Designing a minibinder against a RelE/StbE family toxin

The target is a type II toxin-antitoxin system mRNA interferase toxin of the RelE/StbE family, from the DPANN group.

Target sequence: MSYEFIFTTLCEKQINKATRKNPLLKKIINNKIDEITLHPHHYKPLRYNFAGERRVHIMRNYVLKFKIDEKNKIITFIFFGHHDKAY

Starting binder sequence: NLDEALFEFLLLMGRLRRRFDEAKKRGDVKEVIEAAIAILKAVESAIKQAKAALAASSDESEREDLKAFIDAKRLNYRKYQRRLREYRALQ

Predicted starting complex, target first:
């Protein structure tokens, strides 16, 4: 069974902006979110995991960050953006 | 097209679930009910579109993905139907 997910307001805006005229990116994001919701623990937390953030690279240049609420089985997508702006 | 529809559904669901969870946290039963109804409508629409895509598809990999999507969304629909009934009983 897959986890449910939500977007923060920031992440929703970032995804909309990045995908506005990029249908390939839309498909890649959709497929990646499906994969994450099925296998959320496949992607390990960031080193020194004080906030529990996990990240996934999308294509060469984008990073998608998320957190897991294990109690409620909910994933929160918190950031989507260019690699240089994610760090 | 199907990719655009799935993406729009993805964004809509992420927003509606946020609305539902925020209402739940503040104890706003009326808003929880309204968010649940919106989720049910979105899921129903996604199932209808996926069924239409399945009927039109000859790609076996795509067909299997669509079947799995439909099955998962039917379970999701039943979950929110149950949640809606529970919150309506609190009114």

All structures here are predicted, and every change in binding is a computational model's estimate rather than a measurement.

Problem 1. What does Arg15Lys + Asp21Met do to the starting binder?

Solution. The predicted effect is neutral, so the starting design remains the parent, the best design so far. On binder helix 1, Lys15 still touches target Glu12 but lacks arginine's salt bridge, while Met21 rests against target Ile74, which aspartate only grazed. A loss and a gain may cancel.

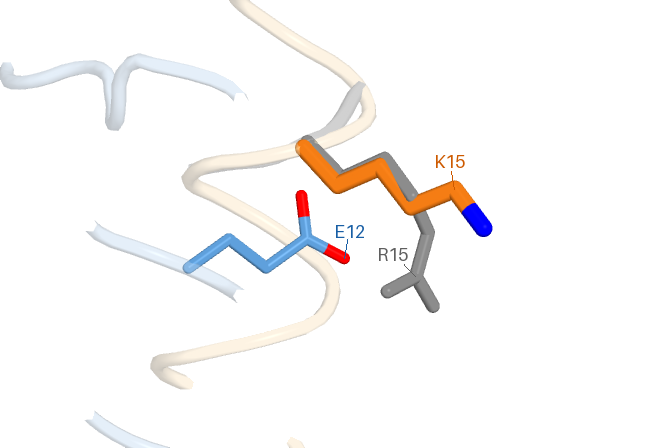
Arg15Lys beside target Glu12, with the old side chain gray, the new one orange and the target blue. Dashes in these pictures mark polar contacts in a single prediction; the text follows the consensus of the predictions, so the two can differ.

Problem 2. How does Glu8Gln + Glu64Arg compare with the parent?

Solution. The predicted effect is positive, and both mutations carry forward. Neither position, on helices 1 and 3 respectively, holds a steady target contact before or after. Elsewhere, binder Leu6, Phe7 and the Asp3 backbone gain contacts with target Asn30, while binder Leu10 loses target Phe7. The benefit appears indirect.

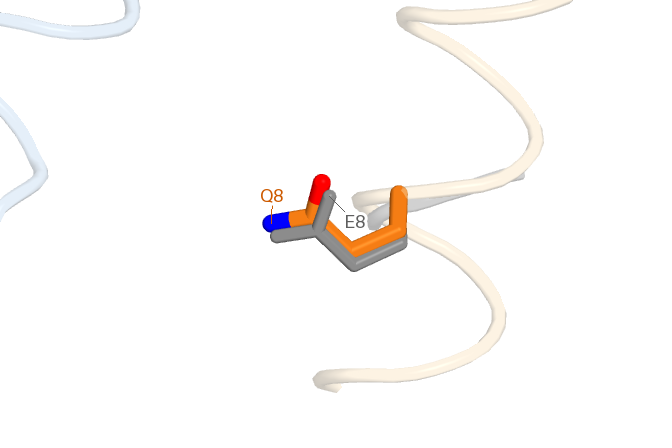
Glu8Gln, with no target residue near enough to draw.

Problem 3. What follows from Leu6Ala + Asp21Val, both on helix 1?

Solution. Predicted binding is about unchanged, and the parent stays. The shorter Ala6 only brushes target Asn30, and Val21 trades packing against target Ile6 for a glancing contact with target Ile74. Binder Asp3 and Phe7 also release target Asn30, but binder Leu10 regains target Phe7, perhaps compensating.

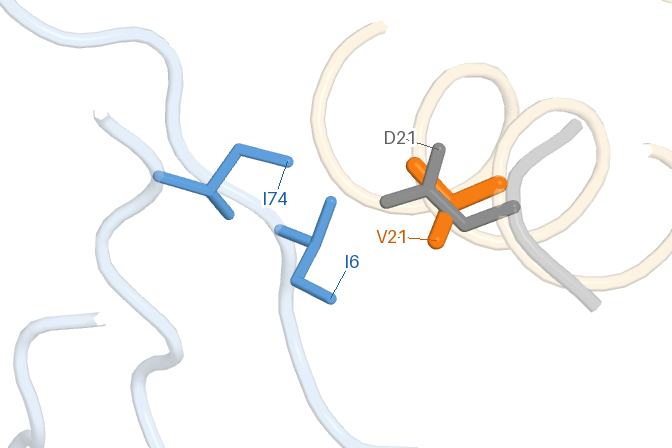
Asp21Val near target Ile6 and Ile74.

Problem 4. How does Arg19Glu + Asp21Val + Val32Ala fare?

Solution. This trial has a positive predicted effect and supplies the new parent. Positions 19 (helix 1) and 32 (helix 2) have no lasting target contact, and Val21 again gives up target Ile6. Binder Arg83 gains a salt bridge to target Glu4, while several contacts with target Asn30 disappear. The new bridge may help, but no single mutation can take the credit.

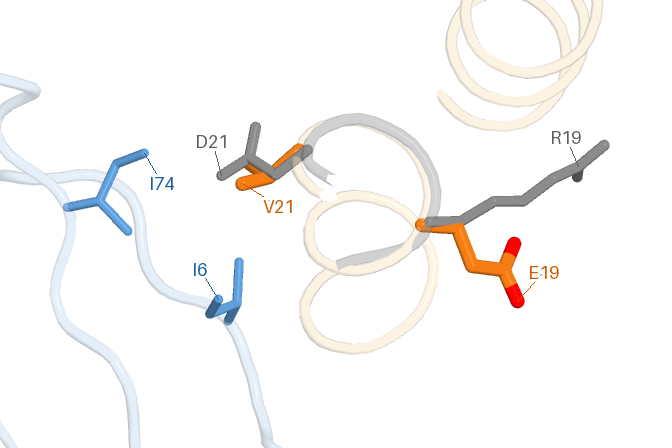
Asp21Val and Arg19Glu, with target Ile6 and Ile74.

Problem 5. What is the effect of Leu10Met + Arg83Thr?

Solution. It is predicted to be neutral, and neither mutation is kept. Met10 occupies leucine's place against target Phe5, Phe7, Asn30 and Ile33, a largely nonpolar patch that plausibly suits either side chain. Thr83, on helix 3, drops the salt bridge to target Glu4, suggesting that this bridge is dispensable here.

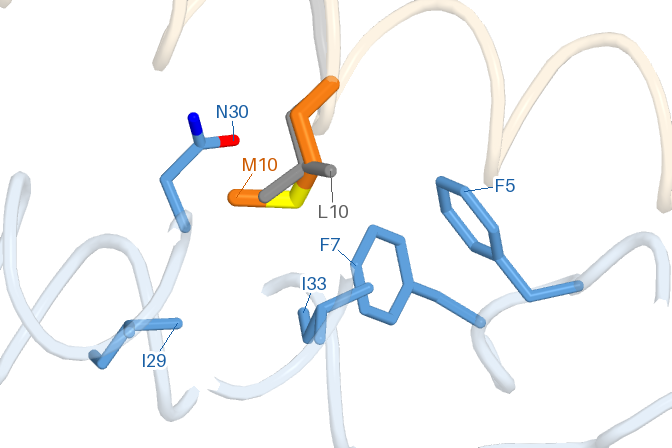
Leu10Met among target Phe5, Phe7, Ile29, Asn30 and Ile33.

Problem 6. What happens with Asp3Tyr, near the start of helix 1?

Solution. The predicted effect is negative. Binder Asp3 both lies against target Lys27 and forms a salt bridge with it. Tyrosine keeps the contact but has no charge to pair with the lysine, so the missing bridge is the likely cause.

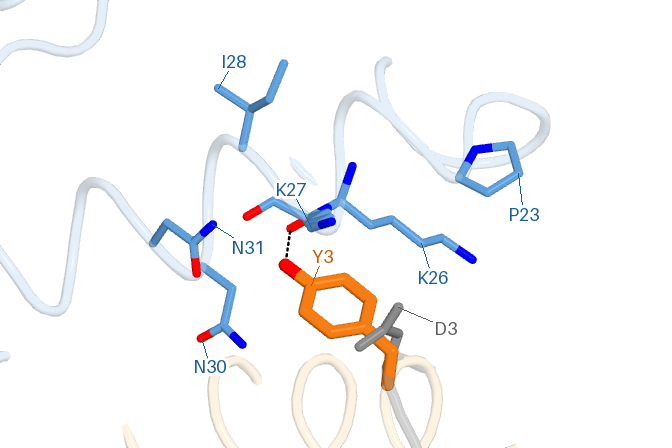
Asp3Tyr with target Lys27 and neighbors including Pro23, Lys26 and Asn30.

Problem 7. How does the parent respond to Phe7Thr + Gly14Ala + Arg83Tyr?

Solution. The predicted effect is strongly negative, and the variant cannot be placed reliably on the target. In the parent, binder Phe7 nestles against target Ile15, Thr19 and Lys26, binder Gly14 shares a backbone hydrogen bond with target Phe7, and binder Arg83 pairs with target Glu4. Threonine may underfill the ring's space and alanine may crowd the backbones, but their shares cannot be separated.

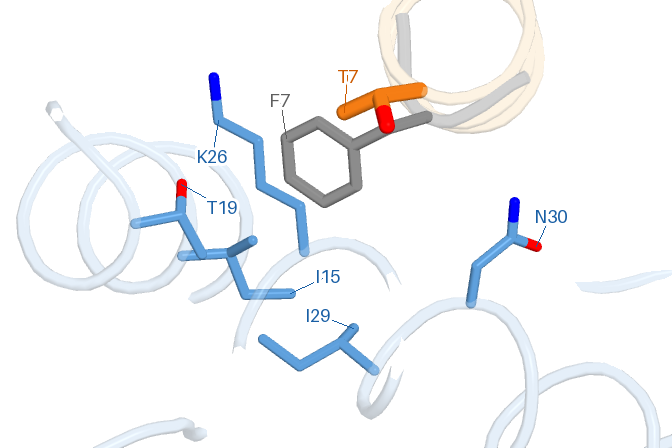
Phe7Thr overlaid on the parent's pose, near target Ile15, Thr19 and Lys26.

Problem 8. What does Leu11Glu + Arg18Ala do on helix 1?

Solution. A large negative effect is predicted, with no trustworthy bound structure. The parent's Leu11 covers target Phe7 and Ile15. Its Arg18 lies along target Ile6, Thr8 and Thr9, hydrogen bonds to the target Phe7 backbone and forms a salt bridge with target Glu12. Putting charge on a nonpolar patch and removing that versatile arginine could both contribute.

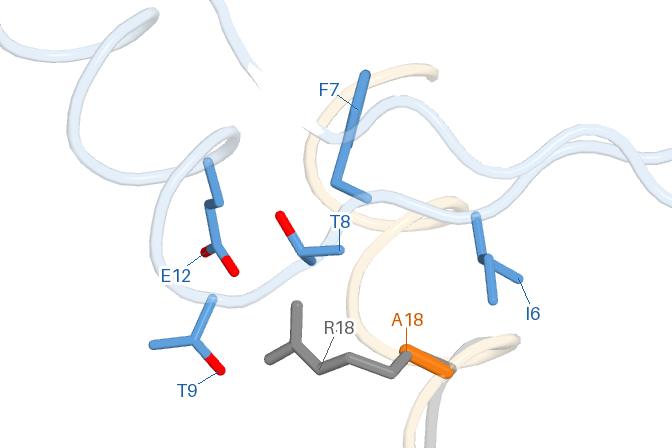
Arg18Ala overlaid on the parent's pose, near target Ile6 through Thr9 and Glu12.

Problem 9. Where does Asp3Asn + Leu6Ala + Arg18Ala leave the design?

Solution. Here the predicted effect is negative. Binder Asn3 loses the salt bridge to target Lys27, and Ala18 retains only the contact with target Ile6. New hydrogen bonds, from Asn3 to the target Pro23 backbone and from the Ala6 backbone to target Asn30, apparently fail to compensate.

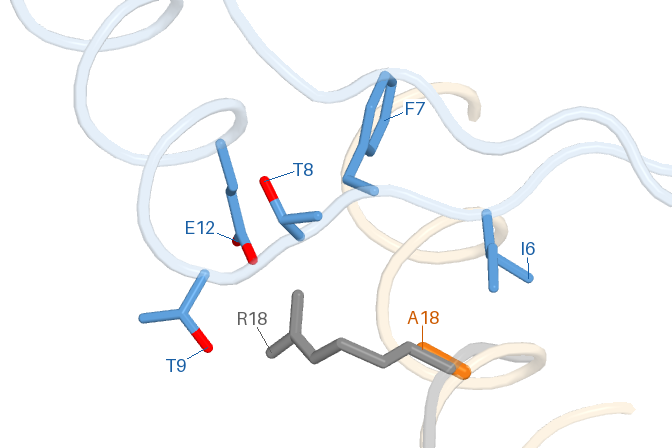
Arg18Ala beside target Ile6, Phe7, Thr8, Thr9 and Glu12.

Problem 10. What comes of Leu6Arg alone?

Solution. The prediction is essentially unchanged, so the parent stands. Binder Leu6 only skims target Asn30, whereas arginine reaches target Asp34 and forms a salt bridge. The cost of shedding water and restraining a flexible side chain may offset the attraction.

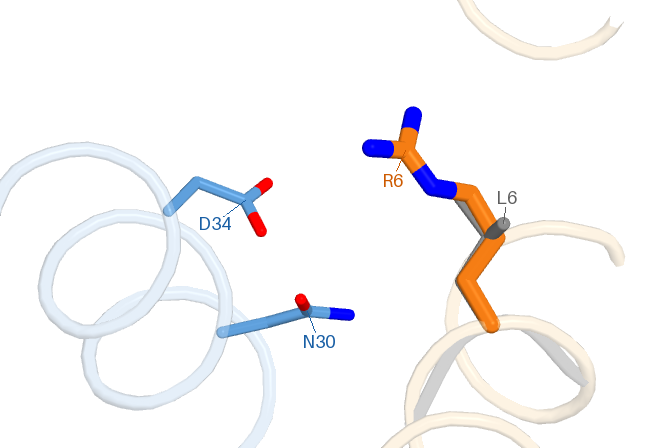
Leu6Arg with target Asn30 and Asp34.

Problem 11. How does Ala5Ile + Arg17Gln, on helix 1, compare with the parent?

Solution. The pair has a negative predicted effect. Position 5 makes no steady target contact either way. Gln17 touches target Glu4 and Phe5 and hydrogen bonds to the latter's backbone, but loses arginine's salt bridge to target Glu4. Binder Asp3 also loses its bridge, and binder Leu11 and Gly14 let go of target Phe7, so the cost may be spread along the helix.

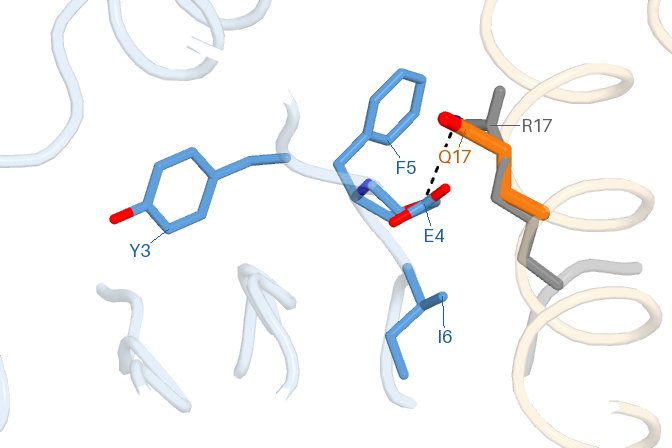
Arg17Gln beside target Tyr3, Glu4, Phe5 and Ile6.

Problem 12. What results from Leu11Glu + Ala38Gly + Lys73Met?

Solution. The predicted effect is strongly negative, leaving the bound arrangement uncertain. Of these positions, only the parent's Leu11 steadily touches the target, at its Phe7 and Ile15. As in trial 8, glutamate probably suits that nonpolar surface poorly, although Gly38 could also destabilize binder helix 2.

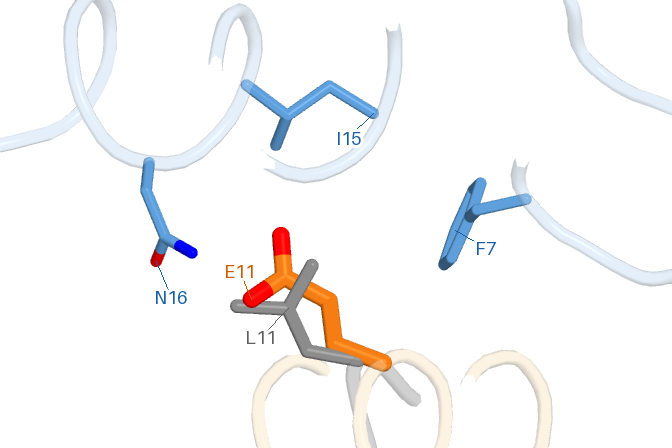
Leu11Glu overlaid on the parent's pose, near target Phe7, Ile15 and Asn16.

Problem 13. What is predicted for Phe7Arg + Gly14Ala?

Solution. A strongly negative effect is predicted, and no dependable complex emerges. Arginine brings charge where the binder's aromatic ring met target Ile15, Thr19 and Lys26. Alanine adds a methyl group where the binder backbone bonds to target Phe7. Either could be responsible, since Gly14Ala is never tested alone.

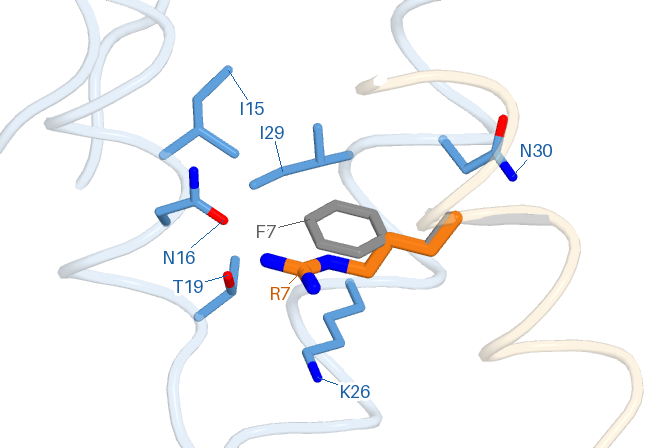
Phe7Arg overlaid on the parent's pose, near target Ile15, Thr19 and Lys26.

Problem 14. How does Phe7Glu + Glu22Ala + Lys67Glu fare?

Solution. Its predicted effect is strongly negative, with the binder's placement unresolved. The parent's Glu22 and Lys67 lack steady target contacts, and Gly14 is retained this time. That points toward lost nonpolar packing by binder Phe7, though the other mutations could act indirectly.

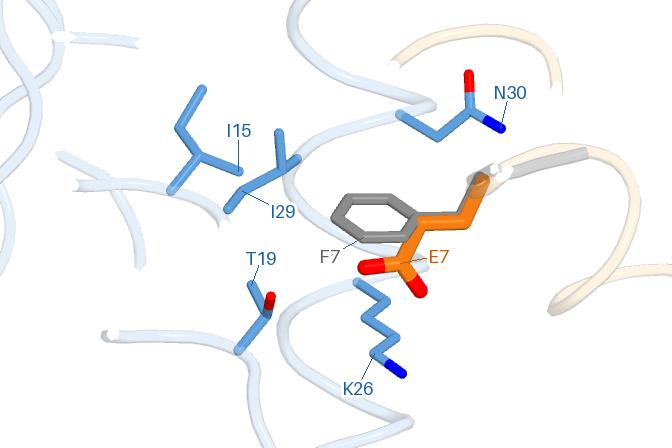
Phe7Glu overlaid on the parent's pose, among target Ile15, Thr19, Lys26, Ile29 and Asn30.

Problem 15. What does Asp3Gln + Gly14Tyr + Arg17Lys do?

Solution. Together they have a large negative predicted effect, and the new contacts cannot be assigned reliably. The parent's Asp3 and Arg17 form salt bridges with target Lys27 and Glu4. Glutamine removes one charge, lysine shortens the reach of the other, and a bulky Tyr14 may block the close approach to target Phe7.

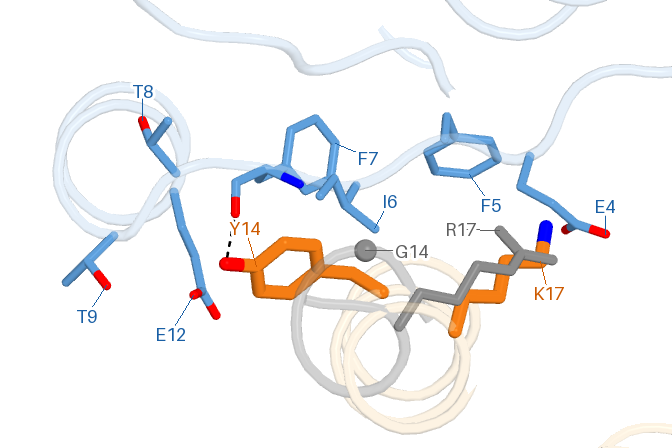
Gly14Tyr and Arg17Lys, with target Glu4 through Thr9 and Glu12.

Problem 16. What happens with Lys73Glu, on helix 3?

Solution. The predicted effect is positive, and this variant becomes the parent. Neither side chain steadily contacts the target, but binder Arg17 gains a hydrogen bond to the target Phe5 backbone. The charge reversal may act through electrostatics or helix positioning; the contacts do not show how.

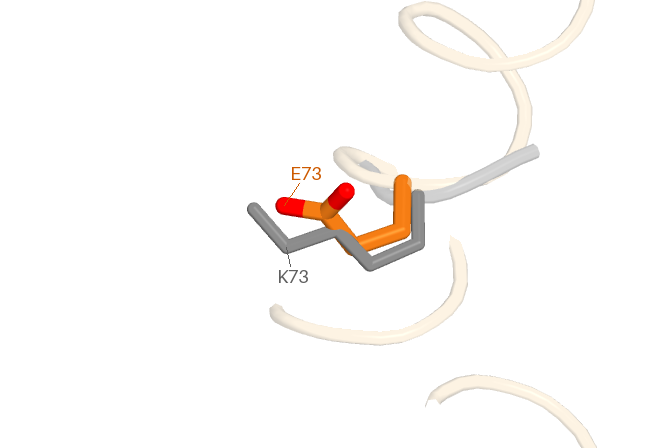
Lys73Glu, with no target residue within drawing range.

Problem 17. How does the parent respond to Arg17Pro + Arg18Lys + Arg83Gln?

Solution. The predicted effect is strongly negative, without a credible bound structure. Binder Arg17 and Arg83 had paired with target Glu4, and Arg18 with target Glu12. Proline and glutamine remove charges, proline probably distorts helix 1, and lysine may not reproduce arginine's hydrogen bonding. Their separate contributions are unknown.

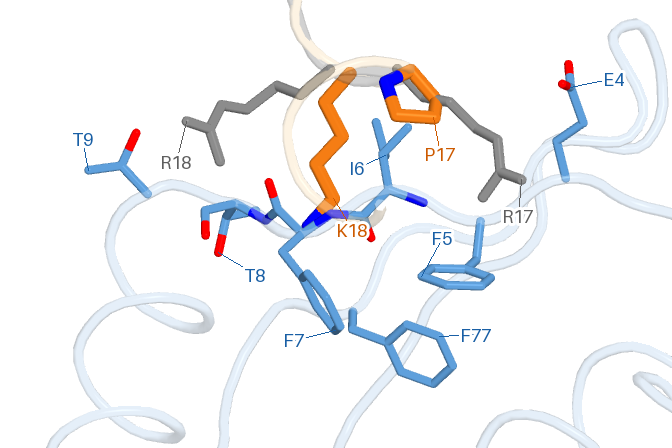
Arg18Lys and Arg17Pro overlaid on the parent's pose, near target Glu4 through Thr9 and Phe77.

The best design overall comes from trial 16 and carries Glu8Gln + Arg19Glu + Asp21Val + Val32Ala + Glu64Arg + Lys73Glu. Relative to the start, the predicted effect is strongly positive, and the interface is modelled with confidence.

Final binder sequence: NLDEALFQFLLLMGRLRREFVEAKKRGDVKEAIEAAIAILKAVESAIKQAKAALAASSDESERRDLKAFIDAERLNYRKYQRRLREYRALQ

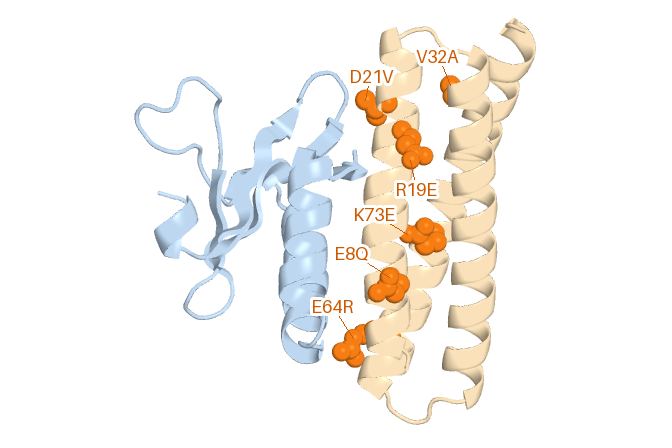
The final complex, with the target pale blue, the binder pale orange and side chains that differ from the start as orange spheres.

The predictions favor a binder helix with a nonpolar center. Binder position 7 suits phenylalanine against target Ile15, Thr19 and Lys26. Position 10 suits leucine, or apparently methionine, against target Phe5, Phe7, Asn30 and Ile33. Leucine at 11 covers target Phe7, and glycine at 14 appears to let the backbones meet.

Around that center, they favor complementary charges: binder Asp3 and Glu4 opposite target Lys27 and Lys26, binder Arg15 and Arg18 opposite target Glu12, and binder Arg17 opposite target Glu4. Binder Arg17 and Arg18 also hydrogen bond to the target strand's backbone. From helix 3, binder Lys79, Tyr80 and the seemingly replaceable Arg83 converge on target Glu4.

The predictions disfavor polar or charged residues at binder position 7, glutamate at 11, added bulk at 14, and loss of Asp3, Arg17 or Arg18, although only the Asp3 loss is tested alone. Every retained mutation lies outside the main contacts, so the favored approach is to preserve this binding face and vary its surroundings.